Designing a minibinder against dihydrofolate reductase

The target is dihydrofolate reductase from sulfur-oxidizing symbionts: MVPHISIIAAMTRNRIIGRNNELPWHLPADLKHFKALTMGKPIIMGRKTWESLPGLLPGRQHIVVTRNPDYVAEDATIALSLDEAIAAAGDVPEVMIIGGANVYQQAIEIADTLYITKIDTEVDGDASFPPLDKTVWKQSQHEPHTADEKNPYDYSFITYRRI

The starting binder has 66 residues: QSYDDVDILLKIVESRGFKEWFERVNNAKYYSRFVEKFKKNPKYYWDFLLIFFEDDEEFKKILKEQ

Backbone model:
């Protein structure tokens, strides 16, 4: 059985997801949203995203996609392709693709659901999320939020489903 | 908010109890990288700890002892 394939990503109005391997924003509401959607599910990521993590995320199987067959990640499953990563997740209801840009570009062609956090700012960056083709992706949920003391931007949690 | 708040958080993160806990839930080699990231962006990584380890009983005990 093929699991439901979901992408989770946070981005600016101009689709920036990072700059110099860092997030150019601080949005704890998005960290909480990310945790809620990924807990208990395999998380699939590229090598740079894996190397940027501050540590293991508890309760989640970590799967790292890389073309390098000699790459070693002691605490993660290594896959040589996105298809291998999905297979390595096993017989699970859903897998979560968490980045980065290269993995998102591949995954958007096969994903069933997009969980997007849209942050109401524009920044310069060197990593971006692929453009959404609205003939393929339909917005199914939209949860807007205004800035507060801890979250200094307006943001929305948006769910897209493949038509 | 203030540099005093950050100094308190850094003392917790650099404590022996926190280090031993962190090394148990992660590989020991990630502790020094976590501390480097924490120093560059303490608010973000403090929120990371609070959110991702909110149900970890040992982490909660470390916070309680501060």
């Amino acid at each position: 059985m093929v699991p439901h394939i979901s992408i989770i990503a946070a981005m600016t109005r101009n689709r920036i997801i990072g700059r110099n391997n860092e997030l150019p924003w601080h949005l704890p509401a998005d960290l909480k949203h990310f945790k809620a959607l990924t807990m208990g599910k395999p998380i699939i990521m590229g090598r740079k995203t894996w190397e940027s993590l501050p540590g293991l995320l508890p309760g989640r199987q970590h799967i790292v996609v890389t073309r390098n067959p000699d790459y070693v990640a002691e605490d993660a499953t290594i896959a040589l392709s996105l298809d291998e990563a999905i297979a390595a997740a096993g017989d699970v209801p859903e897998v979560m693709i968490i980045g980065g840009a290269n993995v998102y570009q591949q995954a958007i062609e096969i994903a069933d659901t997009l969980y997007i956090t849209k942050i109401d700012t524009e920044v310069d960056g060197d990593a971006s999320f692929p453009p959404l083709d609205k003939t393929v992706w339909k917005q199914s949920q939209h949860e807007p939020h205004t800035a507060d003391e801890k979250n200094p931007y307006d943001y929305s949690f948006i769910t897209y489903r493949r038509i | 908010q203030s540099y005093d708040d950050v100094d308190i958080l850094l003392k917790i993160v650099e404590s022996r109890g926190f280090k031993e806990w962190f090394e148990r839930v992660n590989n020991a080699k990630y502790y020094s990288r976590f501390v480097e990231k924490f120093k560059k962006n303490p608010k973000y990584y403090w929120d990371f700890l609070l959110i991702f380890f909110e149900d970890d009983e040992e982490f909660k005990k470390i916070l309680k002892e501060q």

The site spans a target helix bearing P28, L31, F34 and K35 and a largely nonpolar target loop from P54 to P58, with target H26, W50 and E74 around them. All structures and binding outcomes here are computed predictions, not measurements.

Each step mutates the baseline, the best design so far, which is initially the starting binder. Residues belong to the binder unless marked as the target's.

Step 1. Where do K to F at position 29, K to R at 43, and F to Y at 52 and 53 leave predicted binding? Result: Behind the baseline. F29 trades a salt bridge with target E74 for nonpolar packing, and Y52 loses target R60. A new hydrogen bond from Y53 to the target L56 backbone apparently cannot compensate.

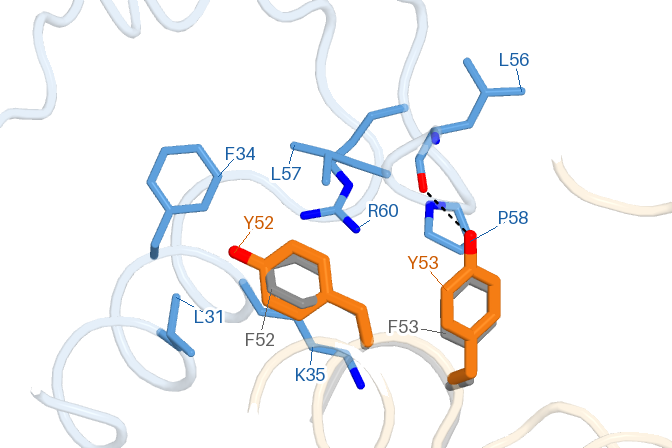
F to Y at positions 52 and 53 near target L56, P58 and R60, with old side chains gray, new ones orange and target residues blue. Each close-up shows one of several predicted models, with close polar atoms joined by dashes; the text follows the consensus of the predictions, so the two can differ.

Step 2. Do Y to D at position 30, Y to W at 44, F to E at 48 and E to L at 54 make a better or worse binder? Result: A far worse one, as predicted. The binder shifts, D30 loses target W50, and L54 cannot pair with target K35. E48 puts a charge against nonpolar target P54, which is probably costly.

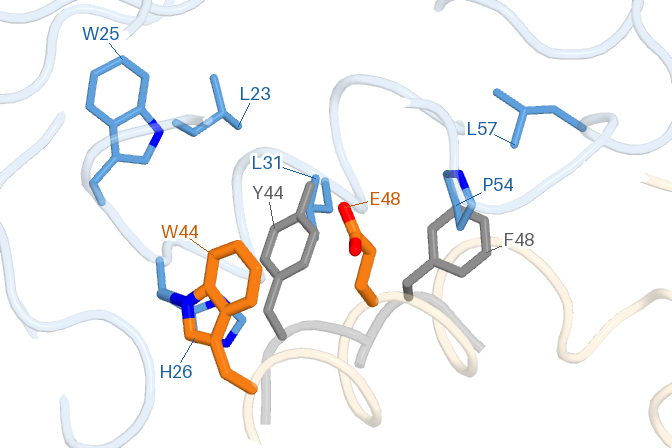
Y to W at position 44 and F to E at 48, near target H26 and P54.

Step 3. For affinity, are F to Y at position 22, K to R at 43, I to R at 51 and F to N at 52 positive, negative or null? Result: Strongly negative, by prediction. R51 loses target P28, and N52 gives up target F34, K35 and L57. The lost hydrophobic packing likely outweighs the new hydrogen bonds from Y22 and N52.

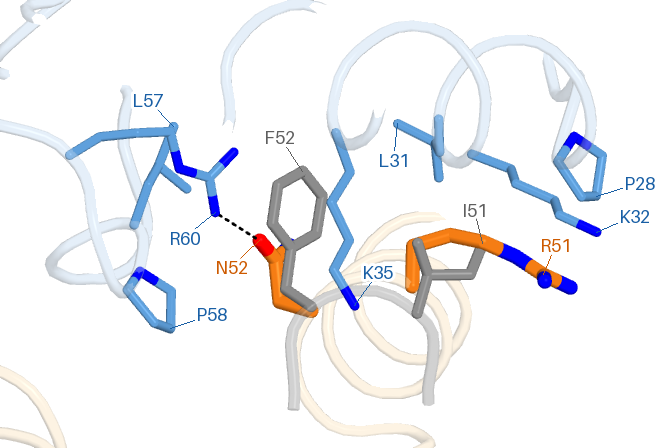
I to R at position 51 and F to N at 52, near target P28, K35 and L57.

Step 4. Where does the design stand with F to L at position 22, K to R at 37, Y to M at 45 and D to K at 47? Result: Far behind in predicted binding. No reliable bound arrangement emerges, so contacts cannot show which mutation is responsible.

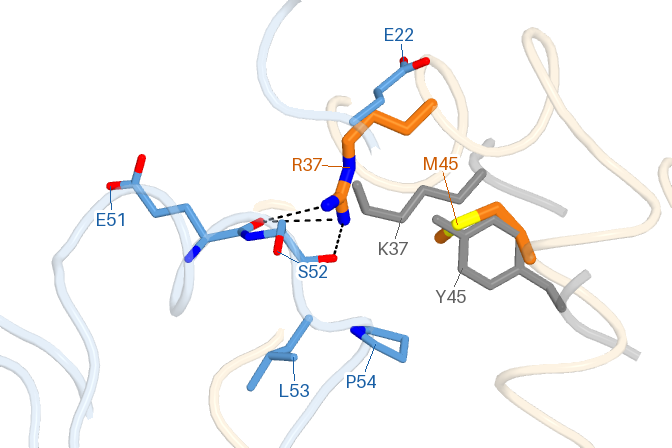
K to R at position 37 and Y to M at 45, near target S52 and P54.

Step 5. Is the binder better or worse with K to M at position 29, Y to F at 44, F to Y at 48 and F to V at 53? Result: Predicted to be much worse. The salt bridge to target E74 disappears, F44 loses target L31, and the small V53 hardly reaches target P58.

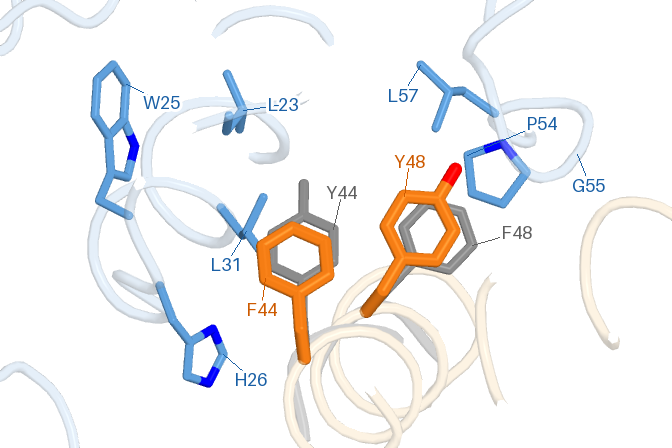
Y to F at position 44 and F to Y at 48, near target L23, L31 and P54.

Step 6. How do K to R at position 29, K to L at 43, I to T at 51 and E to R at 54 rate for affinity? Result: Negative, as modelled. R29 pairs with target E74 and D75, but T51 loses target P28, and reversing the charge at 54 removes the salt bridge to target K35.

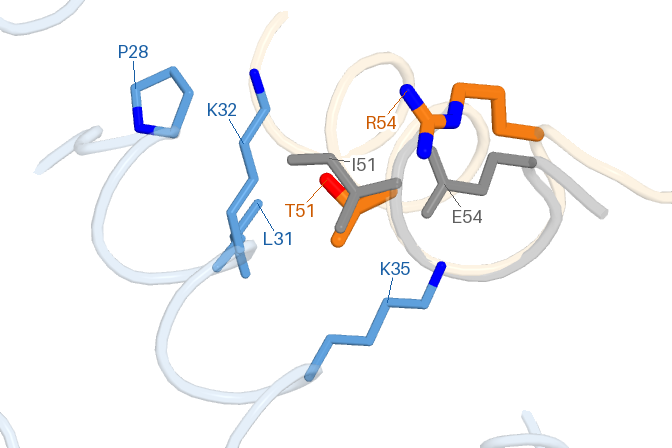
I to T at position 51 and E to R at 54, near target P28 and K35.

Step 7. Where do N to D at position 27, Y to F at 44, F to Y at 52 and F to I at 53 place the design? Result: Far behind in computed binding. D27 sits near target D75, where like charges probably repel. Y52 leaves its packing site around target F34 and L57, and I53 loses target P58.

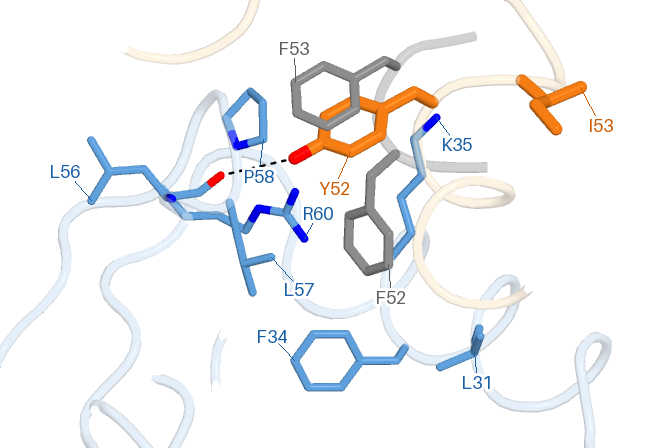
F to Y at position 52 and F to I at 53, near target F34, L57 and P58.

Step 8. Do V to L at position 25, Y to L at 44, D to H at 47 and F to Y at 52 improve or worsen the binder? Result: They greatly worsen predicted binding. L44 loses target L23 and Y52 loses target F34. Polar contacts form elsewhere, so the size of the drop is not fully explained.

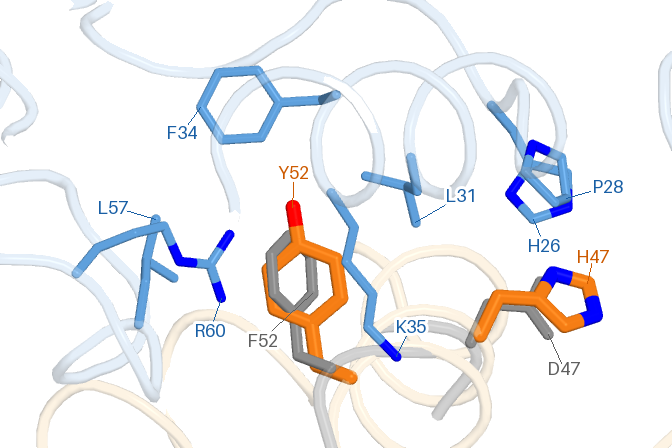
F to Y at position 52 and D to H at 47, near target H26, F34 and L57.

Step 9. Are F to K at position 48 and E to N at 54 positive, negative or null for affinity? Result: Strongly negative in the prediction, with no dependable binding arrangement. Plausibly, lysine is ill suited to nonpolar target P54 and L57, while neutral asparagine cannot keep the salt bridge to target K35.

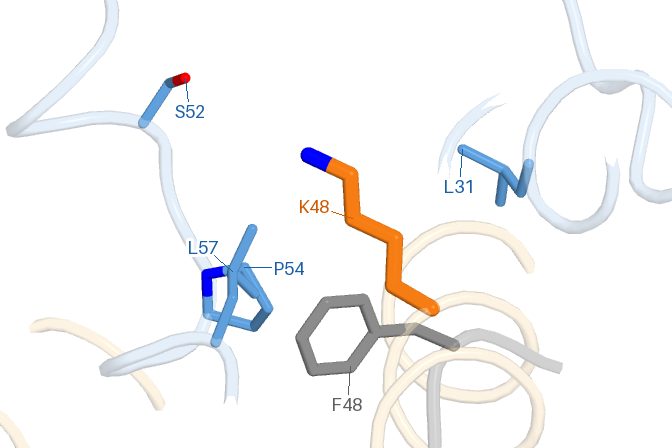
F to K at position 48, near target L31, P54 and L57.

Step 10. How does a variant with Y to W at position 30, F to M at 34, D to Y at 47 and F to V at 48 compare with the baseline? Result: It trails in predicted binding. W30 packs broadly along the target loop, but V48 exchanges target P54 and L57 for target L31. Hydrogen bonds to target H26 and S52 also vanish.

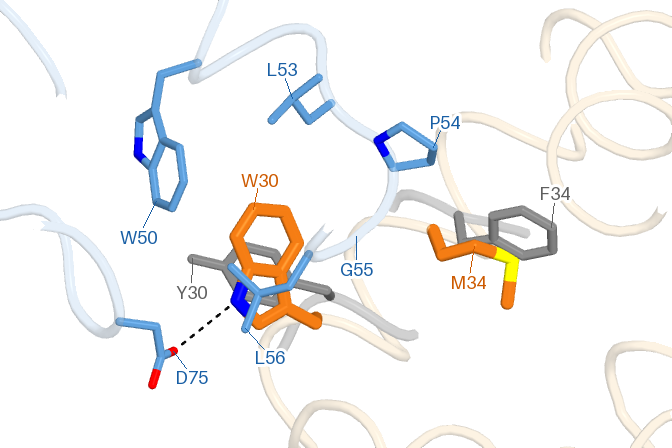
Y to W at position 30 and F to M at 34, near target W50 and P54.

Step 11. Do Y to Q at position 44 and F to I at 53 give a better or worse binder? Result: A far worse one, by computation. Q44 only grazes the target, I53 loses target P58, and E54 no longer pairs with target K35. Losing both rings' packing is a likely cause.

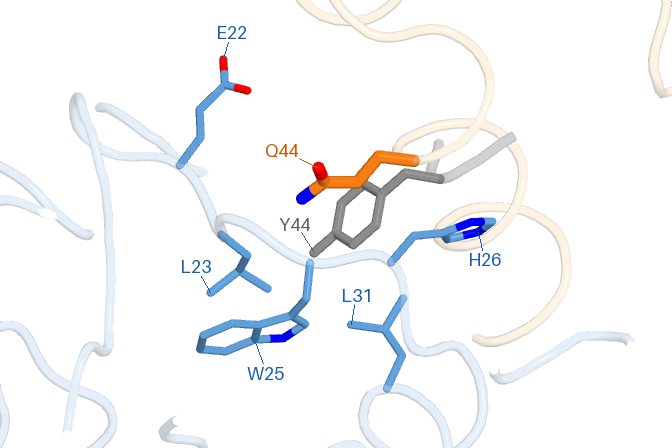
Y to Q at position 44, near target L23, W25 and H26.

Step 12. How does K to Q at positions 29 and 43 rate for affinity? Result: About null, by prediction. Q29 gives up the salt bridge with target E74, while Q43 settles against target H26. That bridge appears dispensable, unless the new packing offsets its loss.

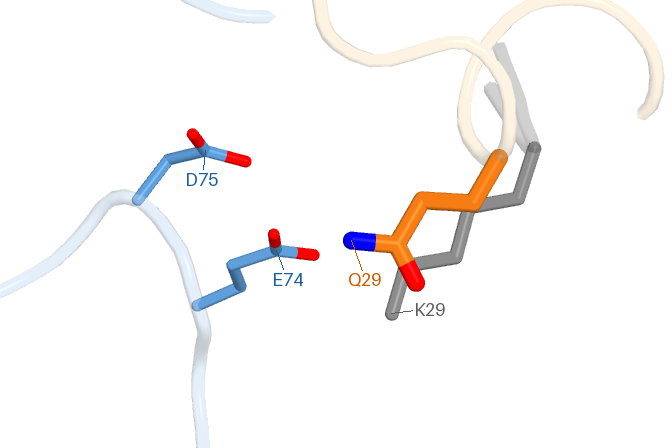
K to Q at position 29, near target E74 and D75.

Step 13. Where do F to R at position 34 and F to M at 52 leave predicted binding? Result: Behind the baseline. R34 hydrogen-bonds to the backbone of target L53 and P54, but K37 loses its bond to target S52. M52 stays hydrophobic yet misses target R60, suggesting that the ring's shape matters.

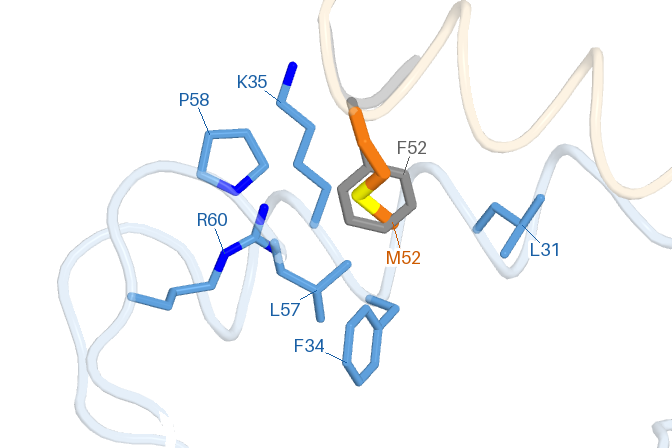
F to M at position 52, near target F34, L57 and R60.

Step 14. Is the binder better or worse with F to M at position 22, F to P at 48, F to L at 53 and E to A at 54? Result: Expected to be far worse. P48 loses target P54 and L57, and proline may distort its helix. L53 merely brushes target P58, and A54 drops the salt bridge to target K35.

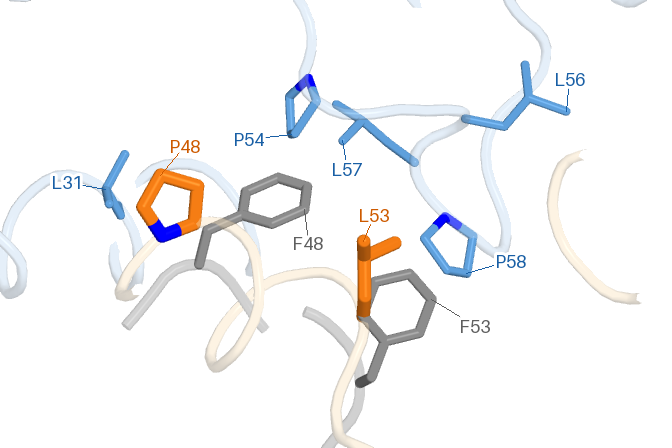
F to P at position 48 and F to L at 53, near target P54, L57 and P58.

Step 15. Are K to L at position 37, K to H at 43, F to Y at 48 and I to R at 51 positive, negative or null? Result: Strongly negative for modelled affinity. L37 loses the hydrogen bond to target S52. R51 stops packing against target P28 and K35, and its charge may sit poorly beside the target's lysines.

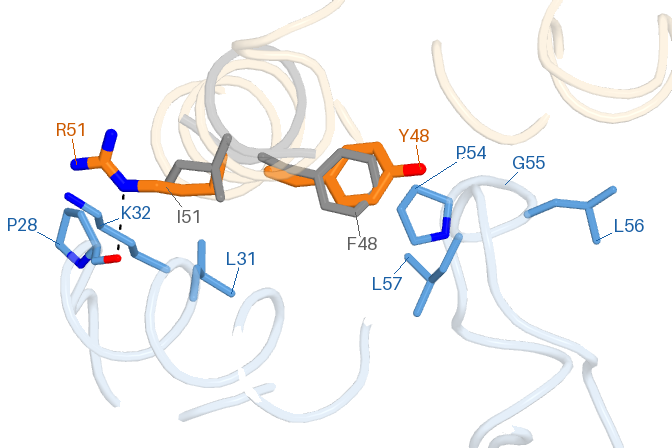
I to R at position 51 and F to Y at 48, near target P28, K32 and P54.

Step 16. Where does the design stand with F to Y at position 22, N to Q at 26, K to L at 43 and Y to N at 44? Result: Ahead in predicted binding, and all four mutations enter the baseline. Y22 and N44 hydrogen-bond to the backbone of target P54 and W25, respectively. Q26 preserves the bond to target L56, L43 rests against target H26, and salt bridges form with target E22 and D75. These gains may repay the lost tyrosine packing, though no mutation can be credited alone.

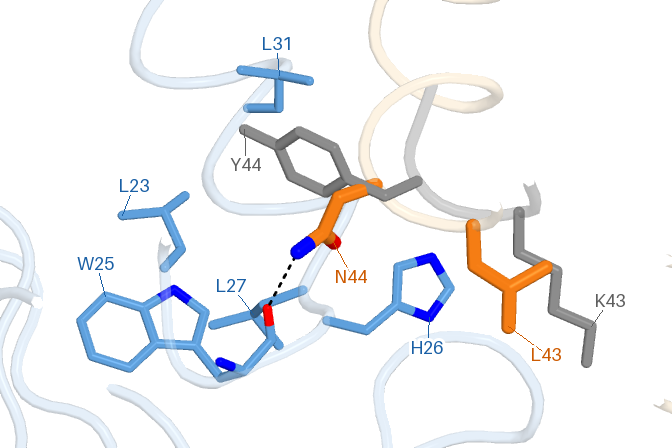
Y to N at position 44 and K to L at 43, near target W25 and H26.

Step 17. Do K to L at position 37, K to R at 40, D to A at 47 and F to I at 48 make a better or worse binder? Result: A better one, by prediction, which becomes the baseline. R40 takes over the salt bridge to target E22 from K37. I48 keeps target P54 and swaps target L57 for L31, so its surroundings remain nonpolar. Together these changes seem to outweigh lost hydrogen bonds to target S52 and H26.

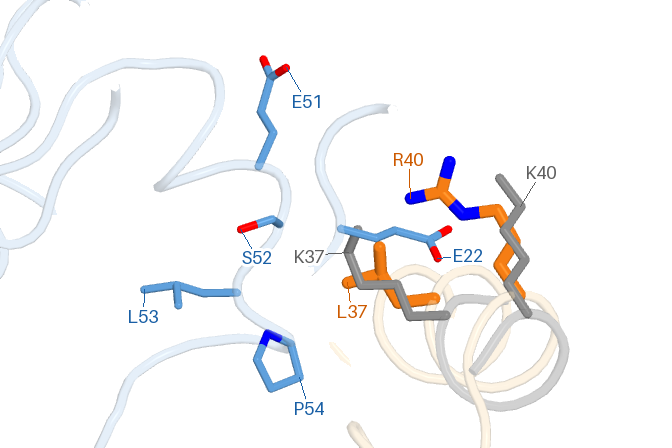
K to L at position 37 and K to R at 40, near target E22 and S52.

Step 18. How do Y to L at position 30 and L to I at 49 rate for affinity? Result: Positive, as computed, and both are kept. L30 retains target G55 but loses target W50 and D75. I49 reaches target P54, where leucine has no lasting contact, and this added packing may explain the gain.

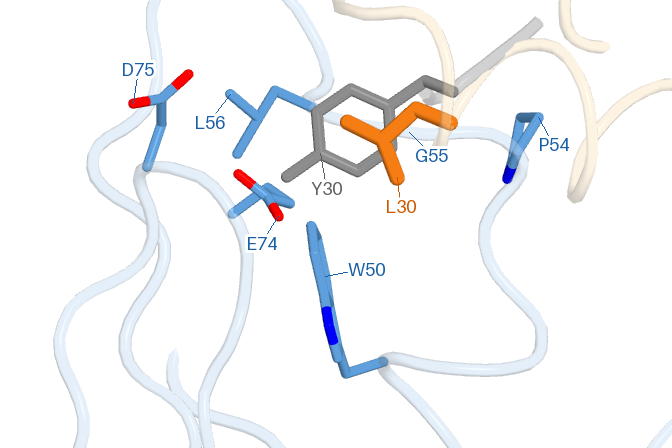
Y to L at position 30, near target W50, G55 and D75.

The best design combines steps 16, 17 and 18 and is predicted to bind far better than the starting binder: QSYDDVDILLKIVESRGFKEWYERVQNAKLYSRFVELFKRNPLNYWAIILIFFEDDEEFKKILKEQ

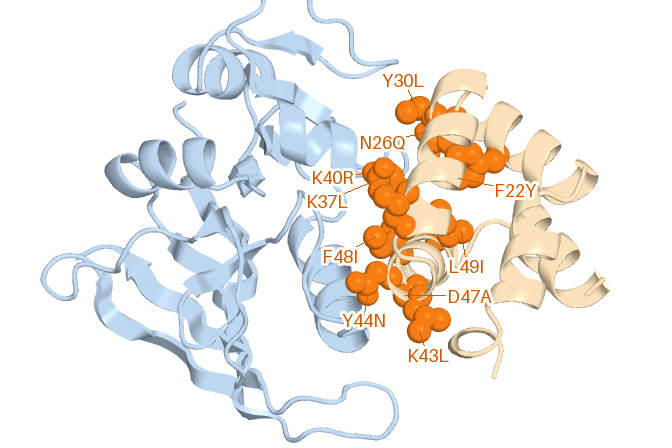
The final complex, with the target pale blue, the binder pale orange and side chains that differ from the start as orange spheres.

The predictions favor a hydrophobic core on the binder's fourth helix. I48 and I49 cover target P54, I51 lies against target P28 and L31, F52 sits among target F34, K35, L57 and R60, and F53 meets target P58. Just beyond, acidic E54 pairs with target K35. Every variant altering positions 51 to 54 fares worse, although always alongside other mutations.

Around this core, the predictions favor side chains that hydrogen-bond to the target's backbone, namely Y22, Q26, R33, N44 and Y45, plus a positive charge within reach of target E22. They argue against charge or proline at 48, polar replacements at 51, replacing either phenylalanine at 52 and 53, and removing the acid at 54. Extra contacts at the rim do not appear to rescue a disrupted core.